The target is a bacterial endonuclease, or possibly one domain of it. The binder, a nanobody, sits against a largely helical site that includes the target's C-terminal end.

Target sequence: MKQPCVYIMSNRRDGALYVGVTSNLVQRVWQHRSGEASGFTRRYGLHRLVWFESCEEMTSAIEREKQLKAGPRRRKVALIEQTNPEWRDLFDDIVG

Starting nanobody: EVQLVESGGGLVQAGGSLRLSCVASGITISGRYLAWYRQPPGNERDWVATITSRGTFYADSVKGRFTVSRDNAKNTLYLQMNSLEPEDTATYYCWDEKEKIWGQGTLVTVSS

Modelled complex:
């Protein structure tokens, strides 16, 4: 099912962060996990989906992505820890 | 040593069906993330379908026509391909996410 999403990938608890936007979260996260995505996530092994948020429209998702990218790391960490304090890989949750 | 061996490819007419097999050795496929990819002649390798412990998901171009499944007792991953089109012509590979290994591939040719 296609739905605009903003998401955060990481490599471990309190690890490196990548913010992205997509209309197909499951496929996009698979691309990150399989090494088919951009060089940054492949080079740093950012294969763990740690946070995501759906939006009604793609323009809203893009704006949210830009807002998160421009903000400090601590804001992204707070978002992650509010819903996923263990930084668990959420991929199985969005597949099943 | 981990090995994946694909089979079941061949020549089929458009509208037809094939089932591909990927037999694994050196790993137990139960619960693993496994995927099918394909490489059309002269083109890059494209993702087709993935099976996880929780479900399956597909590339848009094959959704509704292809089904990935596994038989844990036979340690085998399957790709059922229905309503085949000439654009499905490719060498098909299975891939294991954990070990990051590929099979050698099996050729599927769909004639019009």
């Amino acid at each position: 099912m296609k739905q605009p999403c903003v998401y955060i990938m990481s490599n471990r608890r309190d690890g490196a962060l990548y913010v992205g936007v997509t209309s197909n979260l499951v496929q996009r996260v698979w691309q990150h996990r399989s090494g088919e995505a951009s060089g940054f996530t492949r080079r740093y092994g950012l294969h763990r989906l740690v946070w995501f948020e759906s939006c009604e429209e793609m323009t809203s998702a893009i704006e949210r992505e830009k807002q998160l990218k421009a903000g400090p790391r601590r804001r992204k960490v707070a978002l992650i820890e509010q819903t996923n304090p263990e930084w668990r890989d959420l991929f199985d949750d969005i597949v099943g | 040593e981990v090995q994946l061996v694909e089979s079941g490819g061949g020549l089929v007419q458009a509208g037809g069906s094939l089932r591909l097999s990927c037999v694994a050795s050196g790993i137990t496929i139960s619960g693993r993330y496994l995927a099918w990819y394909r490489q059309p002649p002269g083109n890059e390798r494209d993702w087709v379908a993935t099976i996880t412990s929780r479900g399956t998901f597909y590339a848009d171009s094959v959704k509704g026509r292809f089904t990935v499944s596994r038989d844990n007792a036979k340690n085998t991953l399957y790709l059922q391909m229905n309503s085949l089109e000439p654009e499905d012509t490719a060498t098909y590979y299975c891939w294991d996410e954990k070990e990051k290994i590929w099979g050698q591939g099996t050729l599927v040719t769909v004639s019009s």

Numbering runs sequentially along each chain rather than following an antibody scheme. At the start, the binder's Y33, A35, Y37, W47, T50, F57, W95 and E97 surround the target's W30. Every substitution below is in the binder. All structures and outcomes are model predictions, untested by experiment.

## Positions 52, 53 and 57

What do T52I, S53D and F57M together do to predicted binding? They impair it severely. In CDR2, T52 and S53 only graze the target, while F57 rests against its V26, W30, F91 and V95. The variant has no reliable pose. Losing the aromatic ring or placing an aspartate near the target's D92 could be responsible, but the effects cannot be separated.

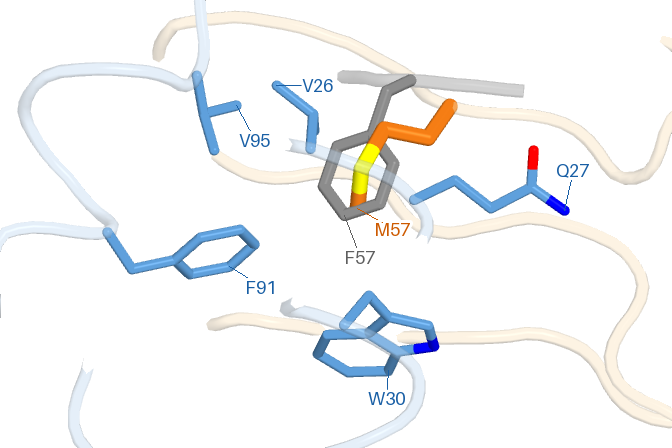
F57M beside the target's V26, W30, F91 and V95, with the old side chain gray, the new one orange and the target's residues blue. Dashes in these pictures mark polar contacts in a single prediction; the text goes by what most predictions agree on, which may be fewer bonds.

## Position 54

Would R54T help or hurt the modelled interaction? It hurts badly. R54, in CDR2, lies against the target's D92, and with threonine no dependable pose emerges. A long, positive side chain may suit this acidic stretch better than a short, neutral one.

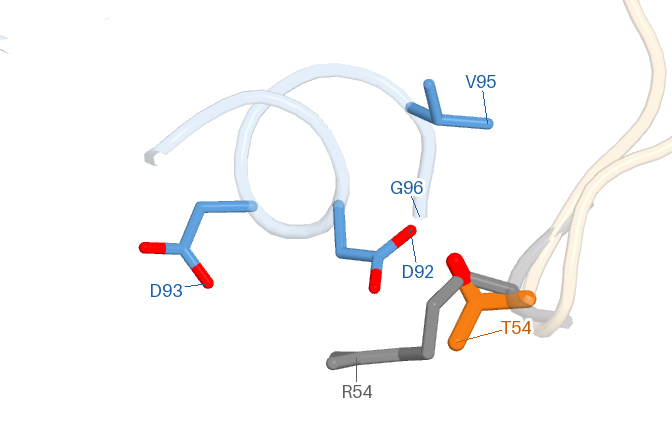
R54T laid onto the earlier pose, near the target's D92, D93, V95 and G96.

## Position 50

Is the T50S variant predicted to bind more tightly or more loosely than the best design so far? Much more loosely. T50, in CDR2, both hydrogen-bonds to and packs against the target's W30. Serine keeps the hydroxyl, yet the complex cannot be placed with confidence, suggesting that threonine's methyl group matters.

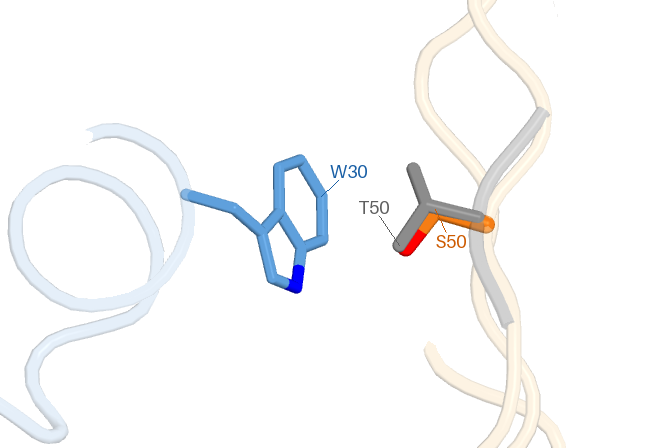
T50S laid onto the earlier pose, beside the target's W30.

## Position 33

Does Y33L reduce predicted affinity? Yes, sharply. The binder's Y33, in CDR1, touches the target's W30, R33 and F91 and hydrogen-bonds to D92. Leucine offers neither a broad ring nor a hydroxyl, which may explain why no convincing pose remains.

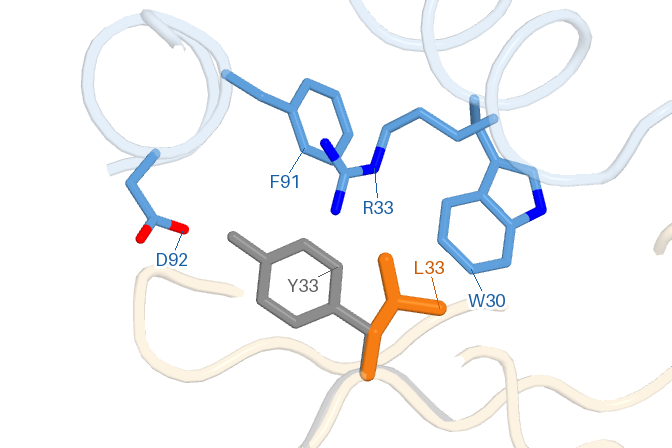
Y33L laid onto the earlier pose, with the target's W30, R33, F91 and D92.

## Positions 54, 97 and 100

How should we rate R54K, E97D and K100R as a set? Harmful to binding, the model predicts. Position 54 moves from the target's D92 to G96. In CDR3, D97 keeps the salt bridge to the target's R33, while R100 turns glancing contacts into hydrogen bonds with H47 and the R33 backbone. Elsewhere, the binder's F57 leaves W30 and its Y33 leaves R33. Those losses may outweigh the new bonds.

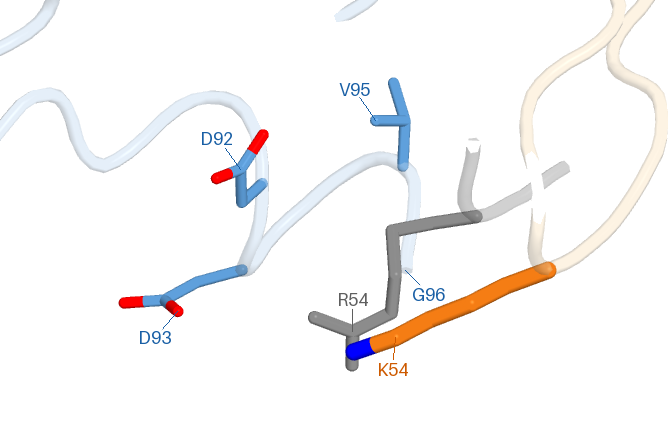
R54K near the target's D92, D93, V95 and G96.

## Positions 33, 50 and 95

Suppose a colleague expects Y33K, T50Y and W95I together to weaken binding: does the prediction agree? Yes, it does. The pose shifts, with K33 forming a salt bridge to the target's D92 and Y50 reaching V26, F91 and V95. Neither retains the old contact with W30. In CDR3, I95 loses the tryptophan's hold on the target's W30 and S34. Stripping so much from around W30 is a plausible cause.

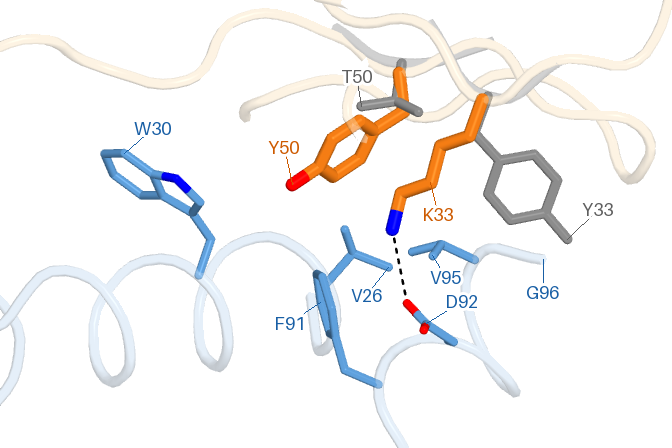
Y33K and T50Y, with the old binder laid onto the new pose, near the target's V26, W30, F91 and D92.

## Positions 28, 34 and 54

What is the computed effect of T28S, L34M and R54K on binding? Essentially none. The two CDR1 positions make no lasting target contact before or after, and K54 lies against the target's D92 as arginine did. Lysine seems an adequate stand-in, but the starting sequence remains the best design so far.

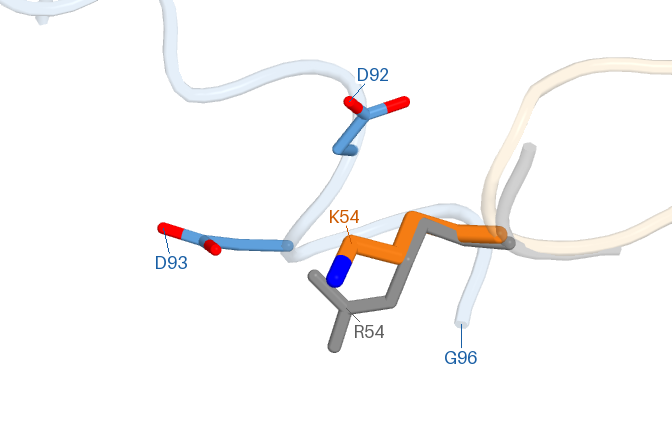
R54K beside the target's D92, D93 and G96.

## Position 33 again

Should we expect Y33R to help or hurt the interaction? The prediction is that it hurts greatly. The arginine still touches the target's W30, forms a salt bridge with D92 and hydrogen-bonds to the G96 backbone. However, it gives up F91 and approaches the target's own R33. The pose shifts, and the binder's A35 and Y37 lose their contacts with W30. Charge repulsion and the missing ring probably both contribute.

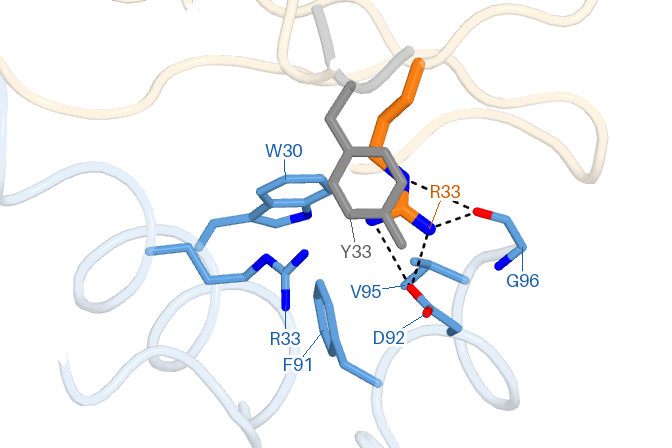
Y33R among the target's W30, R33, F91, D92 and G96.

## Position 50 again

Does T50V make a tighter or a looser binder in the model? A far looser one. Valine has nearly threonine's shape and still packs against the target's W30, but cannot hydrogen-bond to it. The binder's F57 also loses W30 and F91, despite new CDR2 contacts with V95 and G96. Together with T50S, this suggests that both hydroxyl and methyl count.

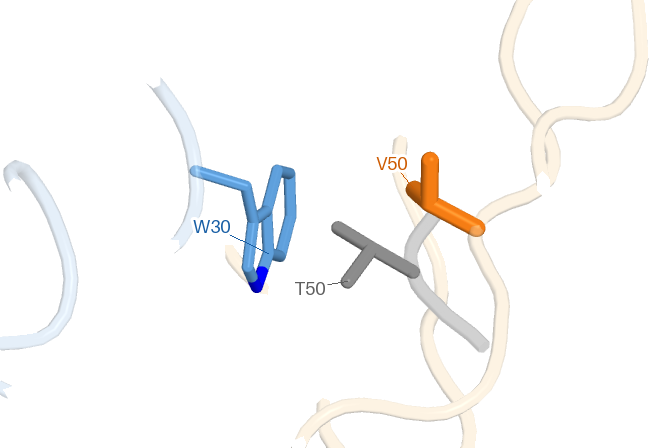
T50V beside the target's W30.

## Positions 50, 54 and 97

Do T50L, R54H and E97L lower predicted affinity? Yes, steeply. No trustworthy pose is found. The set removes the hydroxyl that bonds to the target's W30, the arginine beside D92 and the salt bridge to R33, and any of these losses could matter.

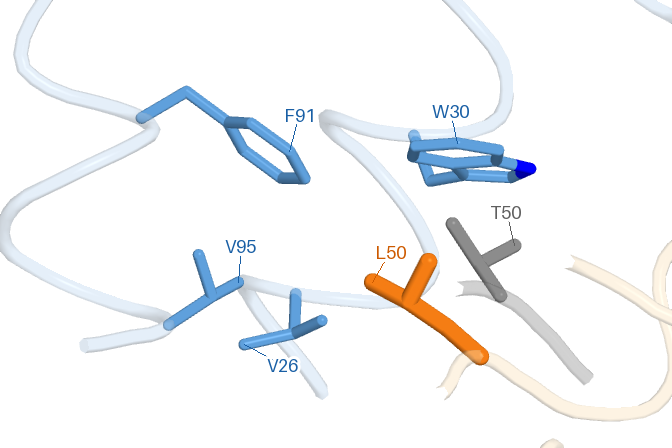
T50L laid onto the earlier pose, near the target's V26, W30, F91 and V95.

## Positions 53, 54 and 55

How do S53V, R54K and G55L rate as a change to predicted binding? Beneficial. Previously, S53 and R54 met only the target's D92, and G55 just brushed V95. Now V53 and K54 both make backbone-to-backbone hydrogen bonds with V95 and touch G96, K54 also bonds to the D93 backbone, and L55 packs against V26 and V95. The binder's Y33 gains V95 and G96 while losing R33, and F57 loses F91.

CDR2 appears to grip the target's C-terminal end more fully, though no single substitution can take the credit. All three are carried forward in the new best design so far.

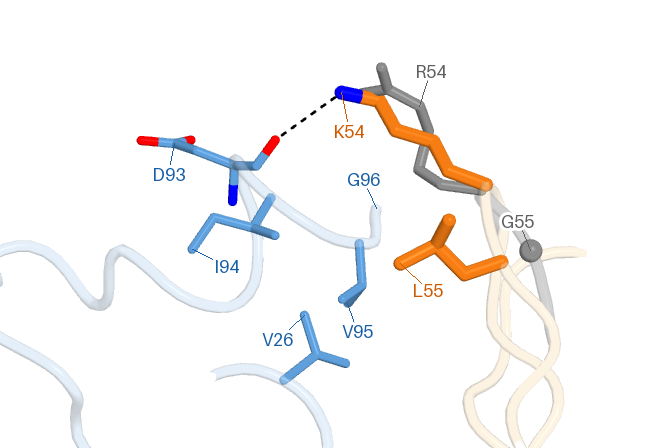
R54K and G55L, with the old binder laid onto the new pose, near the target's V26, D93, V95 and G96.

## Positions 52, 55 and 97

If someone claims that T52V, L55Y and E97R make a poorer binder than the best design so far, does the model back them? Yes, by a wide margin. The pose becomes uncertain. Valine cannot make T52's hydrogen bond to the target's V95 backbone, tyrosine may crowd V26 and V95, and arginine replaces attraction to the target's R33 with likely repulsion.

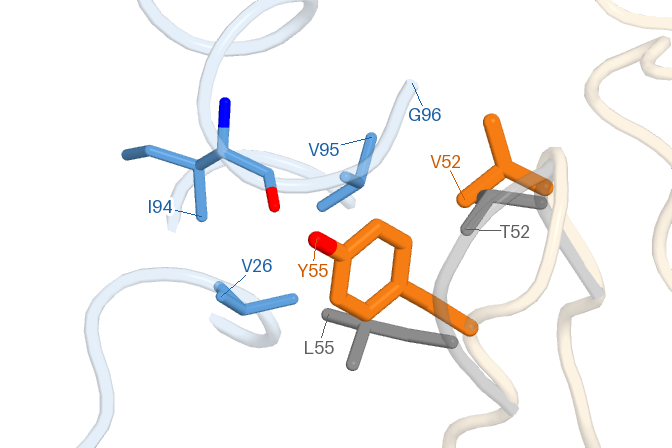
L55Y and T52V laid onto the earlier pose, near the target's V26, I94, V95 and G96.

## Position 55

What does L55I do to predicted binding? It improves it. Isoleucine touches the target's V26 and V95 just as leucine does, so the contacts do not explain the gain. Branching nearer the backbone may fit this hydrophobic patch better. I55 is kept in the best design so far.

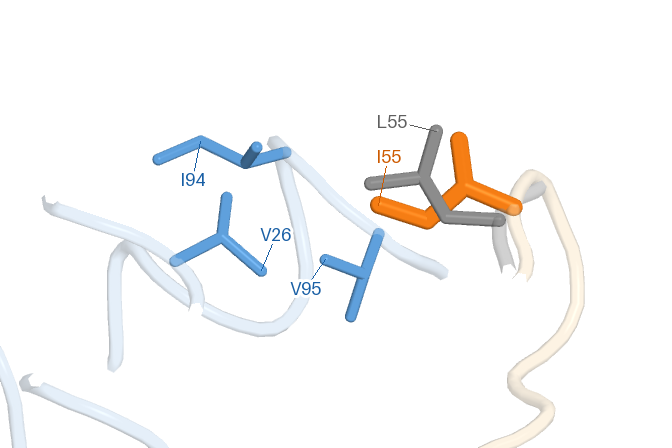
L55I beside the target's V26, I94 and V95.

## Position 35

Would A35Y help or hurt the computed interaction? It hurts severely. The small A35, in CDR1, sits directly against the target's W30. With tyrosine the model settles on no credible pose, probably because there is no room for another ring.

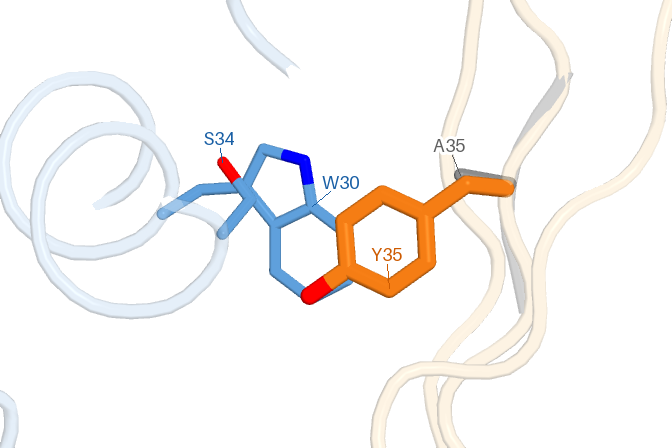
A35Y laid onto the earlier pose, beside the target's W30 and S34.

## Positions 33, 55 and 57

Is a variant with Y33W, I55L and F57Y expected to bind more tightly or more loosely? Far more loosely. Its placement is unreliable. Returning to leucine undoes a gain, but leucine has supported a pose before, so suspicion falls on the aromatic swaps. Tryptophan lacks the hydroxyl that Y33 offers the target's D92, and Y57 adds one to a ring lying against V26, Q27 and W30.

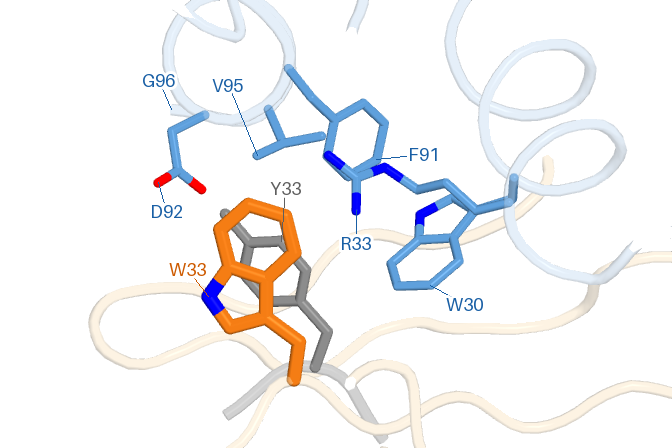
Y33W laid among the target's W30, R33, F91, D92, V95 and G96.

## Positions 33, 53 and 97

Do Y33D, V53A and E97S reduce modelled affinity? Yes, greatly. The binder's D33 forms a salt bridge with the target's R33 but sits near the like-charged D92 and loses F91, V95 and G96. S97 still touches W30 but has no salt bridge. A53 loses steady contact, and the backbone of the target's V95 and D93 loses its bonds from T52 and K54. Much of the C-terminal grip seems to come undone.

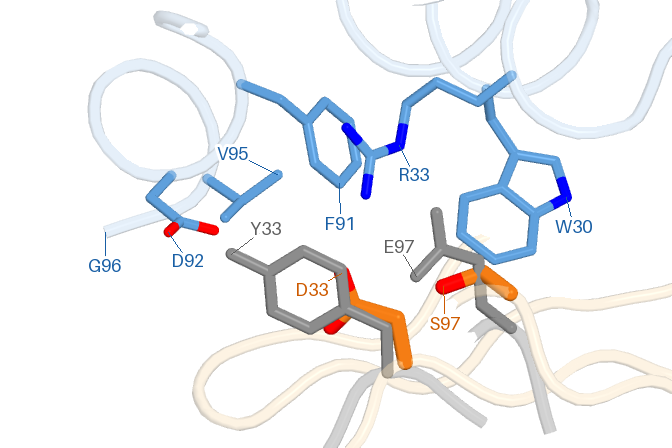
Y33D and E97S near the target's W30, R33, F91 and D92.

## What this target wants

The best design overall carries S53V, R54K and G55I relative to the start. It is predicted to bind better, with a confidently modelled interface.

Final nanobody: EVQLVESGGGLVQAGGSLRLSCVASGITISGRYLAWYRQPPGNERDWVATITVKITFYADSVKGRFTVSRDNAKNTLYLQMNSLEPEDTATYYCWDEKEKIWGQGTLVTVSS

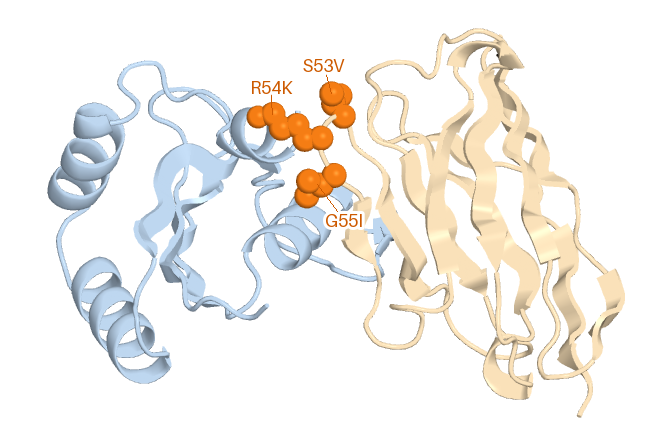
The final complex, with the target pale blue, the binder pale orange and side chains that differ from the start as orange spheres.

The predictions favor a close fit around the target's W30: a small residue at binder position 35, threonine at 50, and tyrosine at 33, which also hydrogen-bonds to the target's D92. The binder's Y37, W47, F57 and W95 complete this aromatic surround, and E97 pairs with the target's R33. These five were changed only in combination or not at all, so their individual importance is less certain.

At the target's C-terminal end, the predictions favor a CDR2 that bonds to the backbone, with T52, V53 and a long, positive residue at 54. Position 55 does best with isoleucine against the target's V26 and V95.

They disfavor bulk at 35, a short side chain at 54, replacing Y33 or T50 even with similar residues, and like charges near the target's R33 or D92. In these models, a new salt bridge does not make up for disturbed packing around W30.